A protein surface rich in lysine and arginine poses a double problem for a binder: these side chains end in positive charges that need water or polar partners, yet their long hydrocarbon stems offer nonpolar surface. The site considered here, on a deoxyribonuclease from teleost fish, was of this kind, and the binder was a helical miniprotein of 74 residues.

Target sequence: MKVASFNVRRLGTSKVDDKNVLKYLIKIVSRYSVLLILEVVDRTGKAMAMFLKELNDTRANKKHPYTMVKSPRLGRDTYKEQFVFLYRQDHVKLTHSYQYKDNKVGDEDAFAREPYILRFTCLNTVLKDLVLIPVHTKPEDSVKELDKLYDVVKVVKKKWKTDHIMILGDFNADGSYVTKRGMRNIRIRSDKKFHWVIGDDVDTTANTSNDHTYDRIVMYGDDMLNAMVPNSAKPFNFHKAFRLSKAMALSISDHYPVEVELTTAETVPQKKEEKEIEEEEVESPSVNPIPRKKKIPVRRKRKIGKSEQA

Starting binder sequence: QIDYDDFSQEELQALAAELAGMSVEEMQELLDQMSEDTAFGLLMIAMDIVGDSSEEKMERLMEAFEAYYEKYGQ

Predicted structure:
């Protein structure tokens, strides 16, 4: 089961009405069992309703439709955005929601955008439930907001009696916003129960002139970490994956999604090499390597034609 | 193993067109030789190529997609 966060950057009417942007957004969403979308700026809800309709009308998704859940419009000032979750109805079921309320005396209004927290029942994973805490920090306040997430986790653990918690989103946790020294002042960074599975040197930006790790995934406790497919926590480089021009990639977003995969109940553990698993599968097809060099019109030095000998 | 990450858009389009002409068994055998991400991307391109041009090709692609979805979507 793939779970991701994607800052789409000002997702509203203009992006949803752009046929090319919409096509690629649908392809991105369709990768995921649960996707958090950030920077939704859709005051009337009409753009997101059209997006959901177009998403579920796609041939790939008609039998596996998505449900959309939206936070309130959040922000201190006239500028508001929503946390939006899209999830496949046959992979997870929404059981709880909580719009975080900061009632701590002397620390009221710590967040620019208070987390809209969801709990799911997972139908097909080794984890039976999953809590998602969405994050989009105000860049100037990132250290304070990220530190406050420690208290949010405590509230959720007490409220829902589960340790199966993932914090994900745009942390602004790199560059001029959060220094390496500033990171030490963040309790979710210093407490070893919090596993930051996107490394500090991973570029999560789609802008080729930048190299920053703004988008993160943080797993609470060892059960969460052990449920993760090894090496699955990474950005999705849709620029490369879809062979896009720079201009087309930036018209989608200047962030990549950050994703992680959770082990399914029927998935063979990936601690051993993929090739060992294939070698143990004695289903040797009578039809051998289907992409012949002649059928693939490009000569490639890395093309290896004998991989199916298990 | 074939490294599809170095394929151009034109090469992926050509491979997806070839996939759309296969039996479901041949589709599954080819898709099993590649990563989940490559298999998904190729199926999406193949569905775009076929569109409304052949109900039979689309039906086979949809059957291969459901097998892929069952393999990775649990």
């Amino acid at each position: 089961m793939k779970v991701a966060s994607f800052n789409v950057r000002r997702l509203g009417t203009s992006k949803v009405d752009d046929k090319n942007v919409l096509k690629y957004l649908i392809k991105i969403v369709s990768r995921y069992s649960v996707l958090l979308i950030l920077e939704v700026v859709d005051r009337t809800g009409k753009a997101m309703a059209m997006f959901l309709k177009e998403l579920n009308d796609t041939r790939a998704n008609k039998k596996h439709p998505y449900t959309m859940v939206k936070s309130p419009r959040l922000g201190r000032d006239t500028y508001k955005e929503q946390f939006v979750f899209l999830y496949r109805q046959d992979h997870v079921k929404l059981t709880h929601s909580y719009q975080y309320k900061d009632n701590k005396v002397g620390d009221e209004d710590a967040f620019a955008r208070e987390p809209y927290i969801l709990r799911f029942t997972c139908l097909n994973t080794v984890l039976k439930d999953l809590v998602l805490i969405p994050v989009h920090t105000k860049p100037e306040d990132s250290v304070k907001e990220l530190d406050k997430l420690y208290d949010v986790v405590k509230v959720v653990k007490k409220k829902w009696k589960t340790d199966h918690i993932m914090i994900l989103g745009d942390f602004n946790a790199d560059g001029s916003y959060v220094t390496k020294r500033g990171m030490r002042n963040i309790r979710i960074r210093s407490d070893k129960k919090f596993h930051w599975v996107i490394g500090d040197d991973v570029d999560t930006t789609a802008n080729t002139s930048n190299d920053h790790t703004y988008d993160r995934i943080v797993m609470y406790g060892d059960d969460m970490l052990n449920a993760m497919v090894p090496n699955s926590a990474k950005p999705f480089n849709f620029h490369k994956a879809f062979r896009l021009s720079k201009a087309m990639a930036l018209s989608i977003s200047d962030h990549y999604p950050v994703e992680v995969e959770l082990t399914t109940a029927e998935t063979v553990p990936q601690k051993k090499e993929e090739k060992e698993i294939e070698e143990e599968e004695v289903e040797s097809p009578s039809v051998n390597p289907i992409p012949r060099k002649k059928k693939i019109p490009v000569r490639r030095k890395r093309k290896i034609g004998k991989s199916e000998q298990a | 193993q074939i490294d599809y990450d170095d394929f151009s858009q034109e090469e992926l389009q050509a491979l997806a067109a070839e996939l759309a002409g296969m039996s479901v068994e041949e589709m599954q055998e080819l898709l099993d030789q590649m990563s989940e991400d490559t298999a998904f991307g190729l199926l999406m391109i193949a569905m775009d190529i076929v569109g409304d041009s052949s109900e039979e090709k689309m039906e086979r692609l949809m059957e291969a997609f459901e097998a892929y979805y069952e393999k990775y979507g649990q």

All structures and outcomes were computed rather than measured, with changes in binding judged from each variant's predicted interface.

Initially, the binder's third helix faced target Lys2, Lys27 and Arg31, its fourth helix ran past target Arg59, Ala60 and His64, and its N-terminal region gathered around target Arg243. Each trial altered the reference, meaning the best design so far, and was compared with it.

## Trial 1: L30V and Q33A

Two substitutions shortened Leu30 and Gln33 in the binder's second helix, neither of which had a steady target contact. According to the prediction, the pair made the binder worse at holding the target, and it was discarded.

Val30 remained unengaged, while Ala33 rested against target Pro297. The binder shifted, separating its Leu12 from target Arg243 and its Met44 from target Ala60. Changes outside the interface may have disturbed packing within it, though neither substitution could be blamed alone.

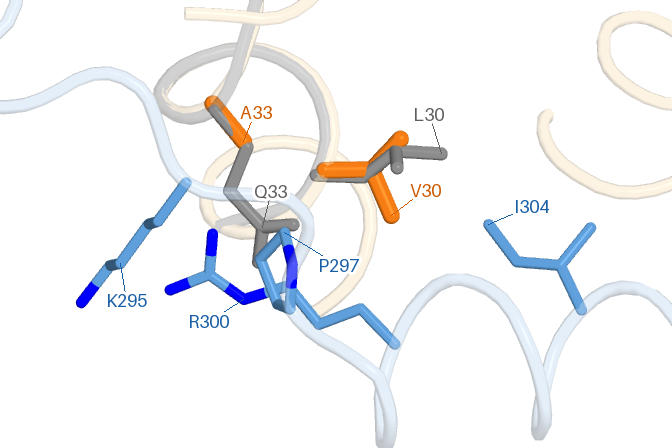
L30V and Q33A near target Lys295, Pro297, Arg300 and Ile304, with the old binder laid onto the new pose, old side chains gray, new ones orange and target residues blue. Each close-up shows one of several predicted models, with close polar atoms joined by dashes; only those that persist from model to model count as bonds in the text.

## Trial 2: D6N

D6N removed the charge from Asp6, a binder loop residue without a consistent target partner. Its predicted effect on binding, judged against the reference, was neutral, so Asp6 stayed. The binder adopted a different pose, in which Asn6 only grazed target Lys240, probably too lightly to matter.

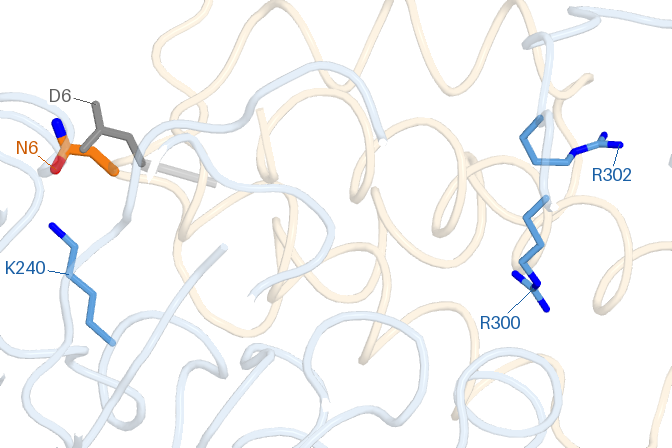
D6N with target Lys240, Arg300 and Arg302.

## Trial 3: D48M and G51Q

D48M replaced a third-helix aspartate that formed a salt bridge with target Lys27, and G51Q enlarged a loop glycine that brushed target Arg59. The variant was predicted to bind far worse and was dropped.

It could not be placed confidently on the target, leaving its contacts unknown. Losing the charge pair was a plausible cause, but glycine permits backbone shapes that glutamine disfavors, so either substitution could have been responsible.

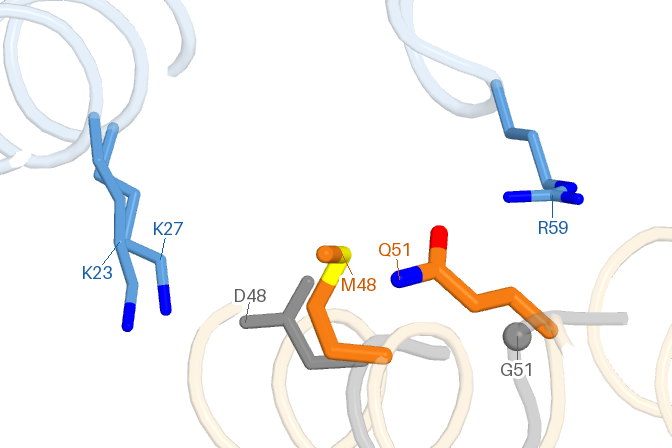
D48M and G51Q laid onto the earlier design's pose, with target Lys23, Lys27 and Arg59.

## Trial 4: D3L

D3L put a hydrophobic side chain in place of binder Asp3, a loop residue with no lasting target contact. Binding was expected to hold level, and the starting design remained the reference. Although the pose changed, leucine found no steady partner either, which probably explained the lack of benefit.

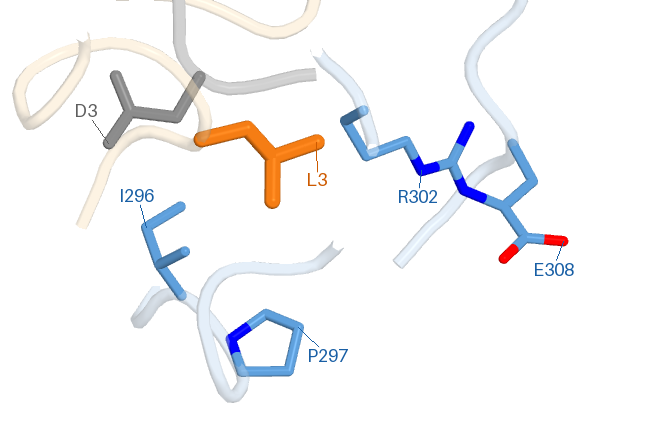
D3L with target Ile296, Pro297, Arg302 and Glu308.

## Trial 5: F7L and M62L

Two binder residues became leucine. Phe7, in the N-terminal loop, had touched target Ile296 and hydrogen-bonded through its backbone to target Arg243, while Met62, in the fourth helix, had lain against target Arg59. According to the prediction, the pair made the binder far better at holding the target, and this variant became the reference.

Leu7 kept the backbone bond but left Ile296, and Leu62 still met Arg59. In the shifted pose, binder Gln9 bonded to the backbone of target Arg243, binder Phe40 reached target Lys27, and binder Asp37 met target Phe236. Asp37 also lost its salt bridge to target Lys2 but escaped the like charge of target Glu259, while binder Met44 left target Ala60. The gain may have come from this overall reseating, and could not be assigned to either leucine.

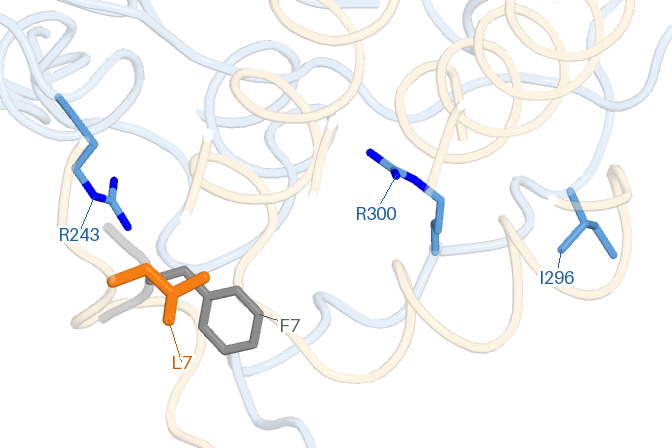
F7L with target Arg243, Ile296 and Arg300.

## Trial 6: L12F

L12F introduced an aromatic ring in the first helix, where binder Leu12 leaned on target Arg243. The computed effect on binding was an improvement, and the substitution joined the reference.

Phe12 kept the same partner, perhaps offering a broader face to arginine's stem and flat charged group. The pose also shifted, bringing binder Asp48 against target Lys23 and letting binder Tyr69 hydrogen-bond to target Asp90. These gains apparently outweighed binder Met58 leaving target Arg59 and binder Asp37 again approaching target Glu259.

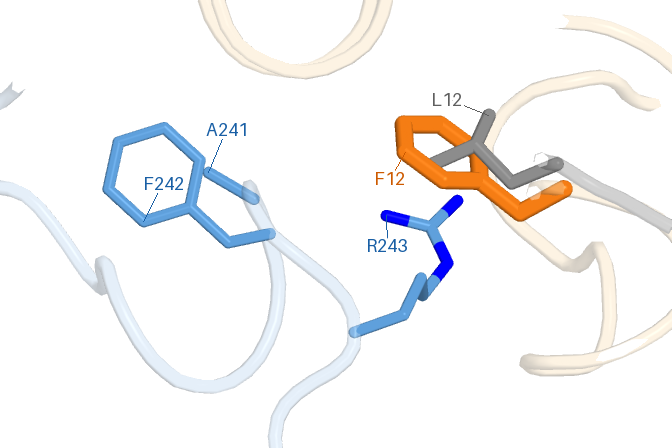
L12F with target Ala241, Phe242 and Arg243.

## Trial 7: D6N again

D6N was now tested in a reference where binder Asp6 lightly touched target Arg243. The variant showed no predicted gain or loss and was set aside. Asn6 formed a hydrogen bond to target Lys240, but such a bond may simply have replaced one to water.

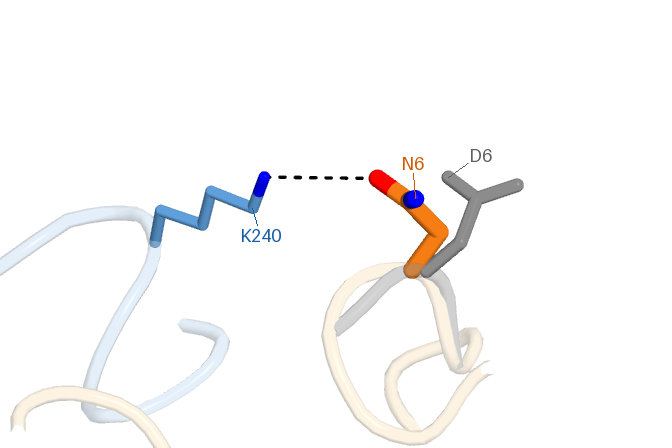
D6N with target Lys240.

## Trial 8: I45V

I45V trimmed a third-helix isoleucine that skimmed target Tyr24 and Phe242. The model expected binding to hold, and Ile45 was retained. Valine made no steady contact, suggesting that those glancing touches had contributed little.

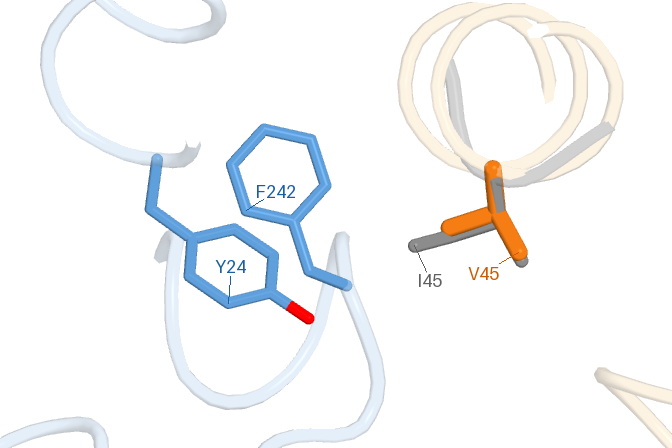
I45V with target Tyr24 and Phe242.

## Trial 9: G73P

G73P restricted the binder's C-terminal loop, where the Gly73 backbone hydrogen-bonded to target Ser33 and His91. According to the prediction, it left the binder no better or worse at holding the target, so it was not kept.

Pro73 settled against target Thr264, and the shifted binder paired its Glu59 with target Arg59. Meanwhile, binder Tyr69 parted from target His64 and Asp90, and binder Gln74 lost a backbone bond to target Met1. The changes may have cancelled out.

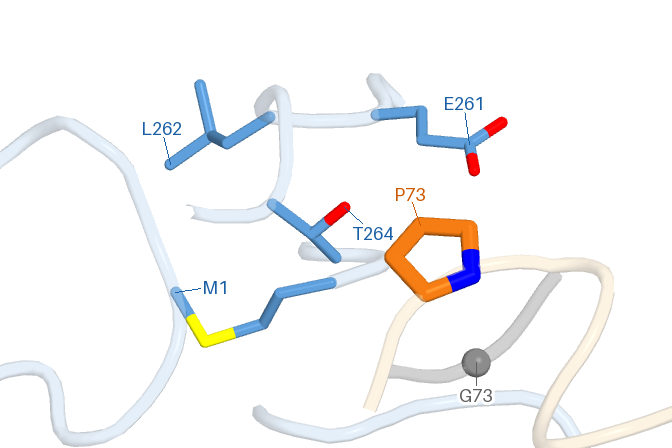
G73P with target Met1, Glu261, Leu262 and Thr264, the old binder laid onto the new pose.

## Trial 10: F65L

F65L exchanged a fourth-helix aromatic ring, which sat against target Ala60, for a smaller branched side chain. Judged against the reference, predicted binding improved, and F65L was carried forward.

Leu65 still touched Ala60, and binder Met58 regained target Arg59, although binder Leu62 lost contact with Ala60. Binder Tyr69 traded packing against target His64 and Arg88 for hydrogen bonds to Arg88 and the backbone of target Ser30. Less bulk opposite the alanine may have let neighboring side chains settle more favorably.

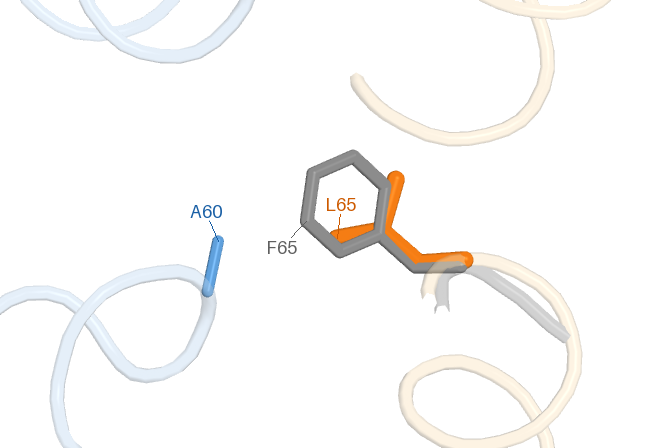
F65L with target Ala60, the old binder laid onto the new pose.

## Trial 11: E66V

E66V replaced a fourth-helix glutamate that hydrogen-bonded to target His64. The variant neither gained nor lost in modelled binding, and the reference stood. Val66 had no regular target partner, implying that the bond was dispensable.

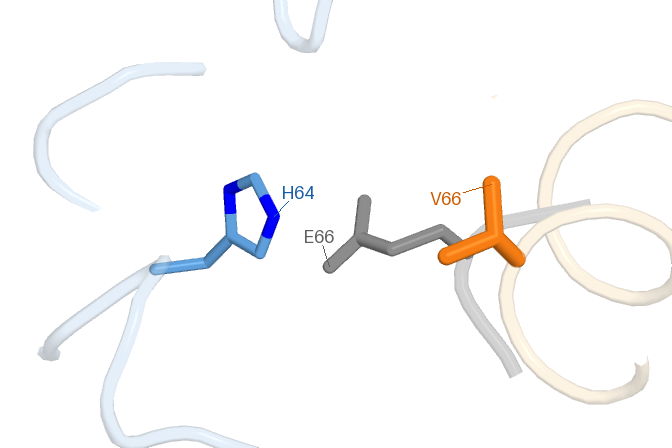
E66V with target His64.

## Trial 12: E25M

E25M removed a second-helix charge that had no steady contact with the target. Binding was expected to stay level, and Glu25 remained. Methionine likewise stayed out of the interface, and although binder Glu36 moved away from the like-charged target Glu261, any relief appeared negligible.

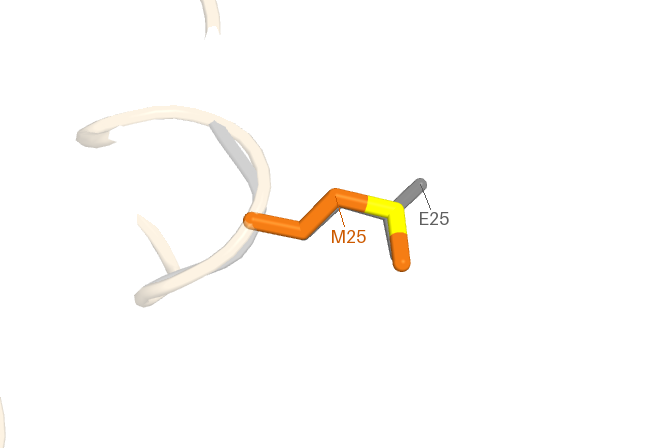
E25M with the old binder laid onto the new pose and no target residue near enough to draw.

## Trial 13: G73Q

G73Q added a polar side chain to binder Gly73, whose backbone now bonded to target Met1 and Glu261. The prediction had the binder holding the target about equally well, so glycine stayed.

Gln73 only brushed target Met1, Lys2, Glu261 and Thr264. Binder Tyr72 lost its backbone bond to target Lys2, while binder Glu36 moved clear of target Glu259 and Glu261. Together with G73P, this suggested an adaptable tail.

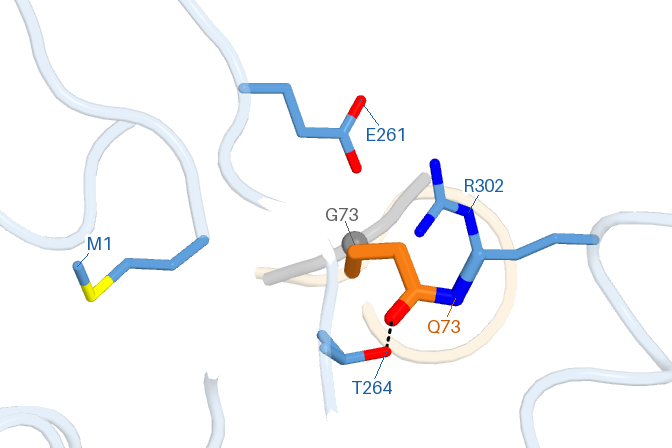
G73Q with target Met1, Glu261, Thr264 and Arg302.

## Trial 14: D48E and Y69W

D48E lengthened the binder acid paired with target Lys23 and Lys27, and Y69W replaced the tyrosine bonded to target Arg88 and the Ser30 backbone. Their combined effect on predicted binding was neutral, and neither was adopted.

Glu48 preserved both salt bridges and packed along the lysines, while Trp69 lay against target His64 and Arg88 without the hydrogen bonds. Binder Met47 and Glu66 gained packing on target Arg59 and His64, respectively, but binder Met44 lost its backbone bond to target Lys27. Added packing may have offset lost bonds.

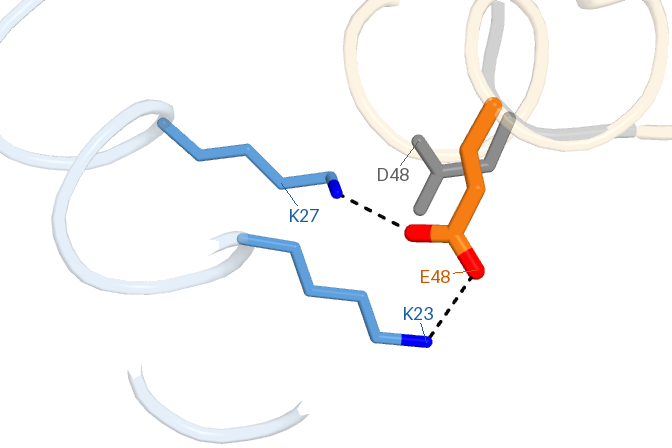
D48E with target Lys23 and Lys27.

## Trial 15: E55R

E55R reversed the charge of a fourth-helix glutamate paired with target Arg59. The variant brought no computed gain or loss in binding and was left behind. Arg55 found no stable partner, but the binder shifted and its Asp52 took over the salt bridge, probably compensating.

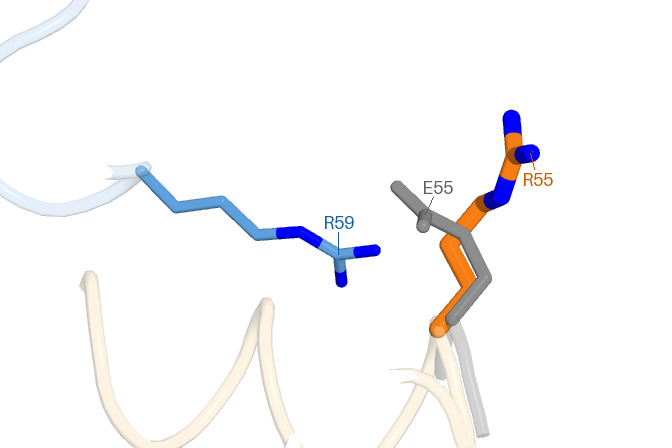
E55R with target Arg59.

## The resulting design

The best design combined F7L, L12F, M62L and F65L. It had a confidently modelled interface and was predicted to bind far better than the start.

Final binder sequence: QIDYDDLSQEEFQALAAELAGMSVEEMQELLDQMSEDTAFGLLMIAMDIVGDSSEEKMERLLEALEAYYEKYGQ

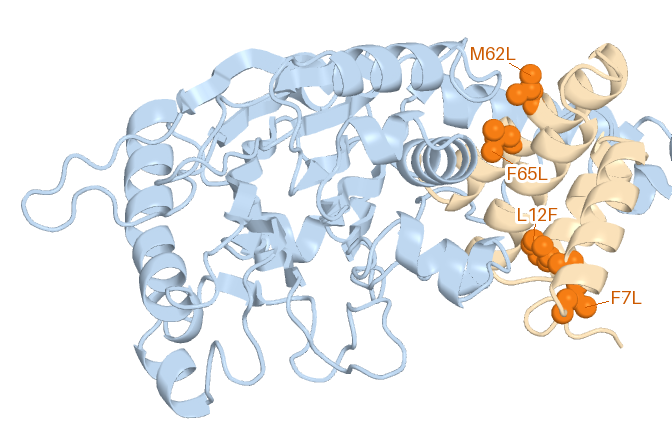
The final complex, with the target pale blue, the binder pale orange and side chains that differ from the start as orange spheres.

The predictions favored nonpolar packing against the target's basic side chains, with acids available for their charges. On the binder, that meant aromatic Phe12 against target Arg243, supported by Gln9 and loop backbone bonds, and Phe40 and Met44 against target Lys27 and Phe242. Leucine suited position 65, opposite target Ala60, and was favored jointly at positions 7 and 62.

Binder acids at 36 and 37 served target Lys2, Arg31 and Lys234, while one at 48 served target Lys23 and Lys27. The predictions argued against removing that acid together with Gly51, or shortening binder Leu30 and Gln33 together, and offered no reward for the peripheral substitutions at positions 3, 6, 25 and 73.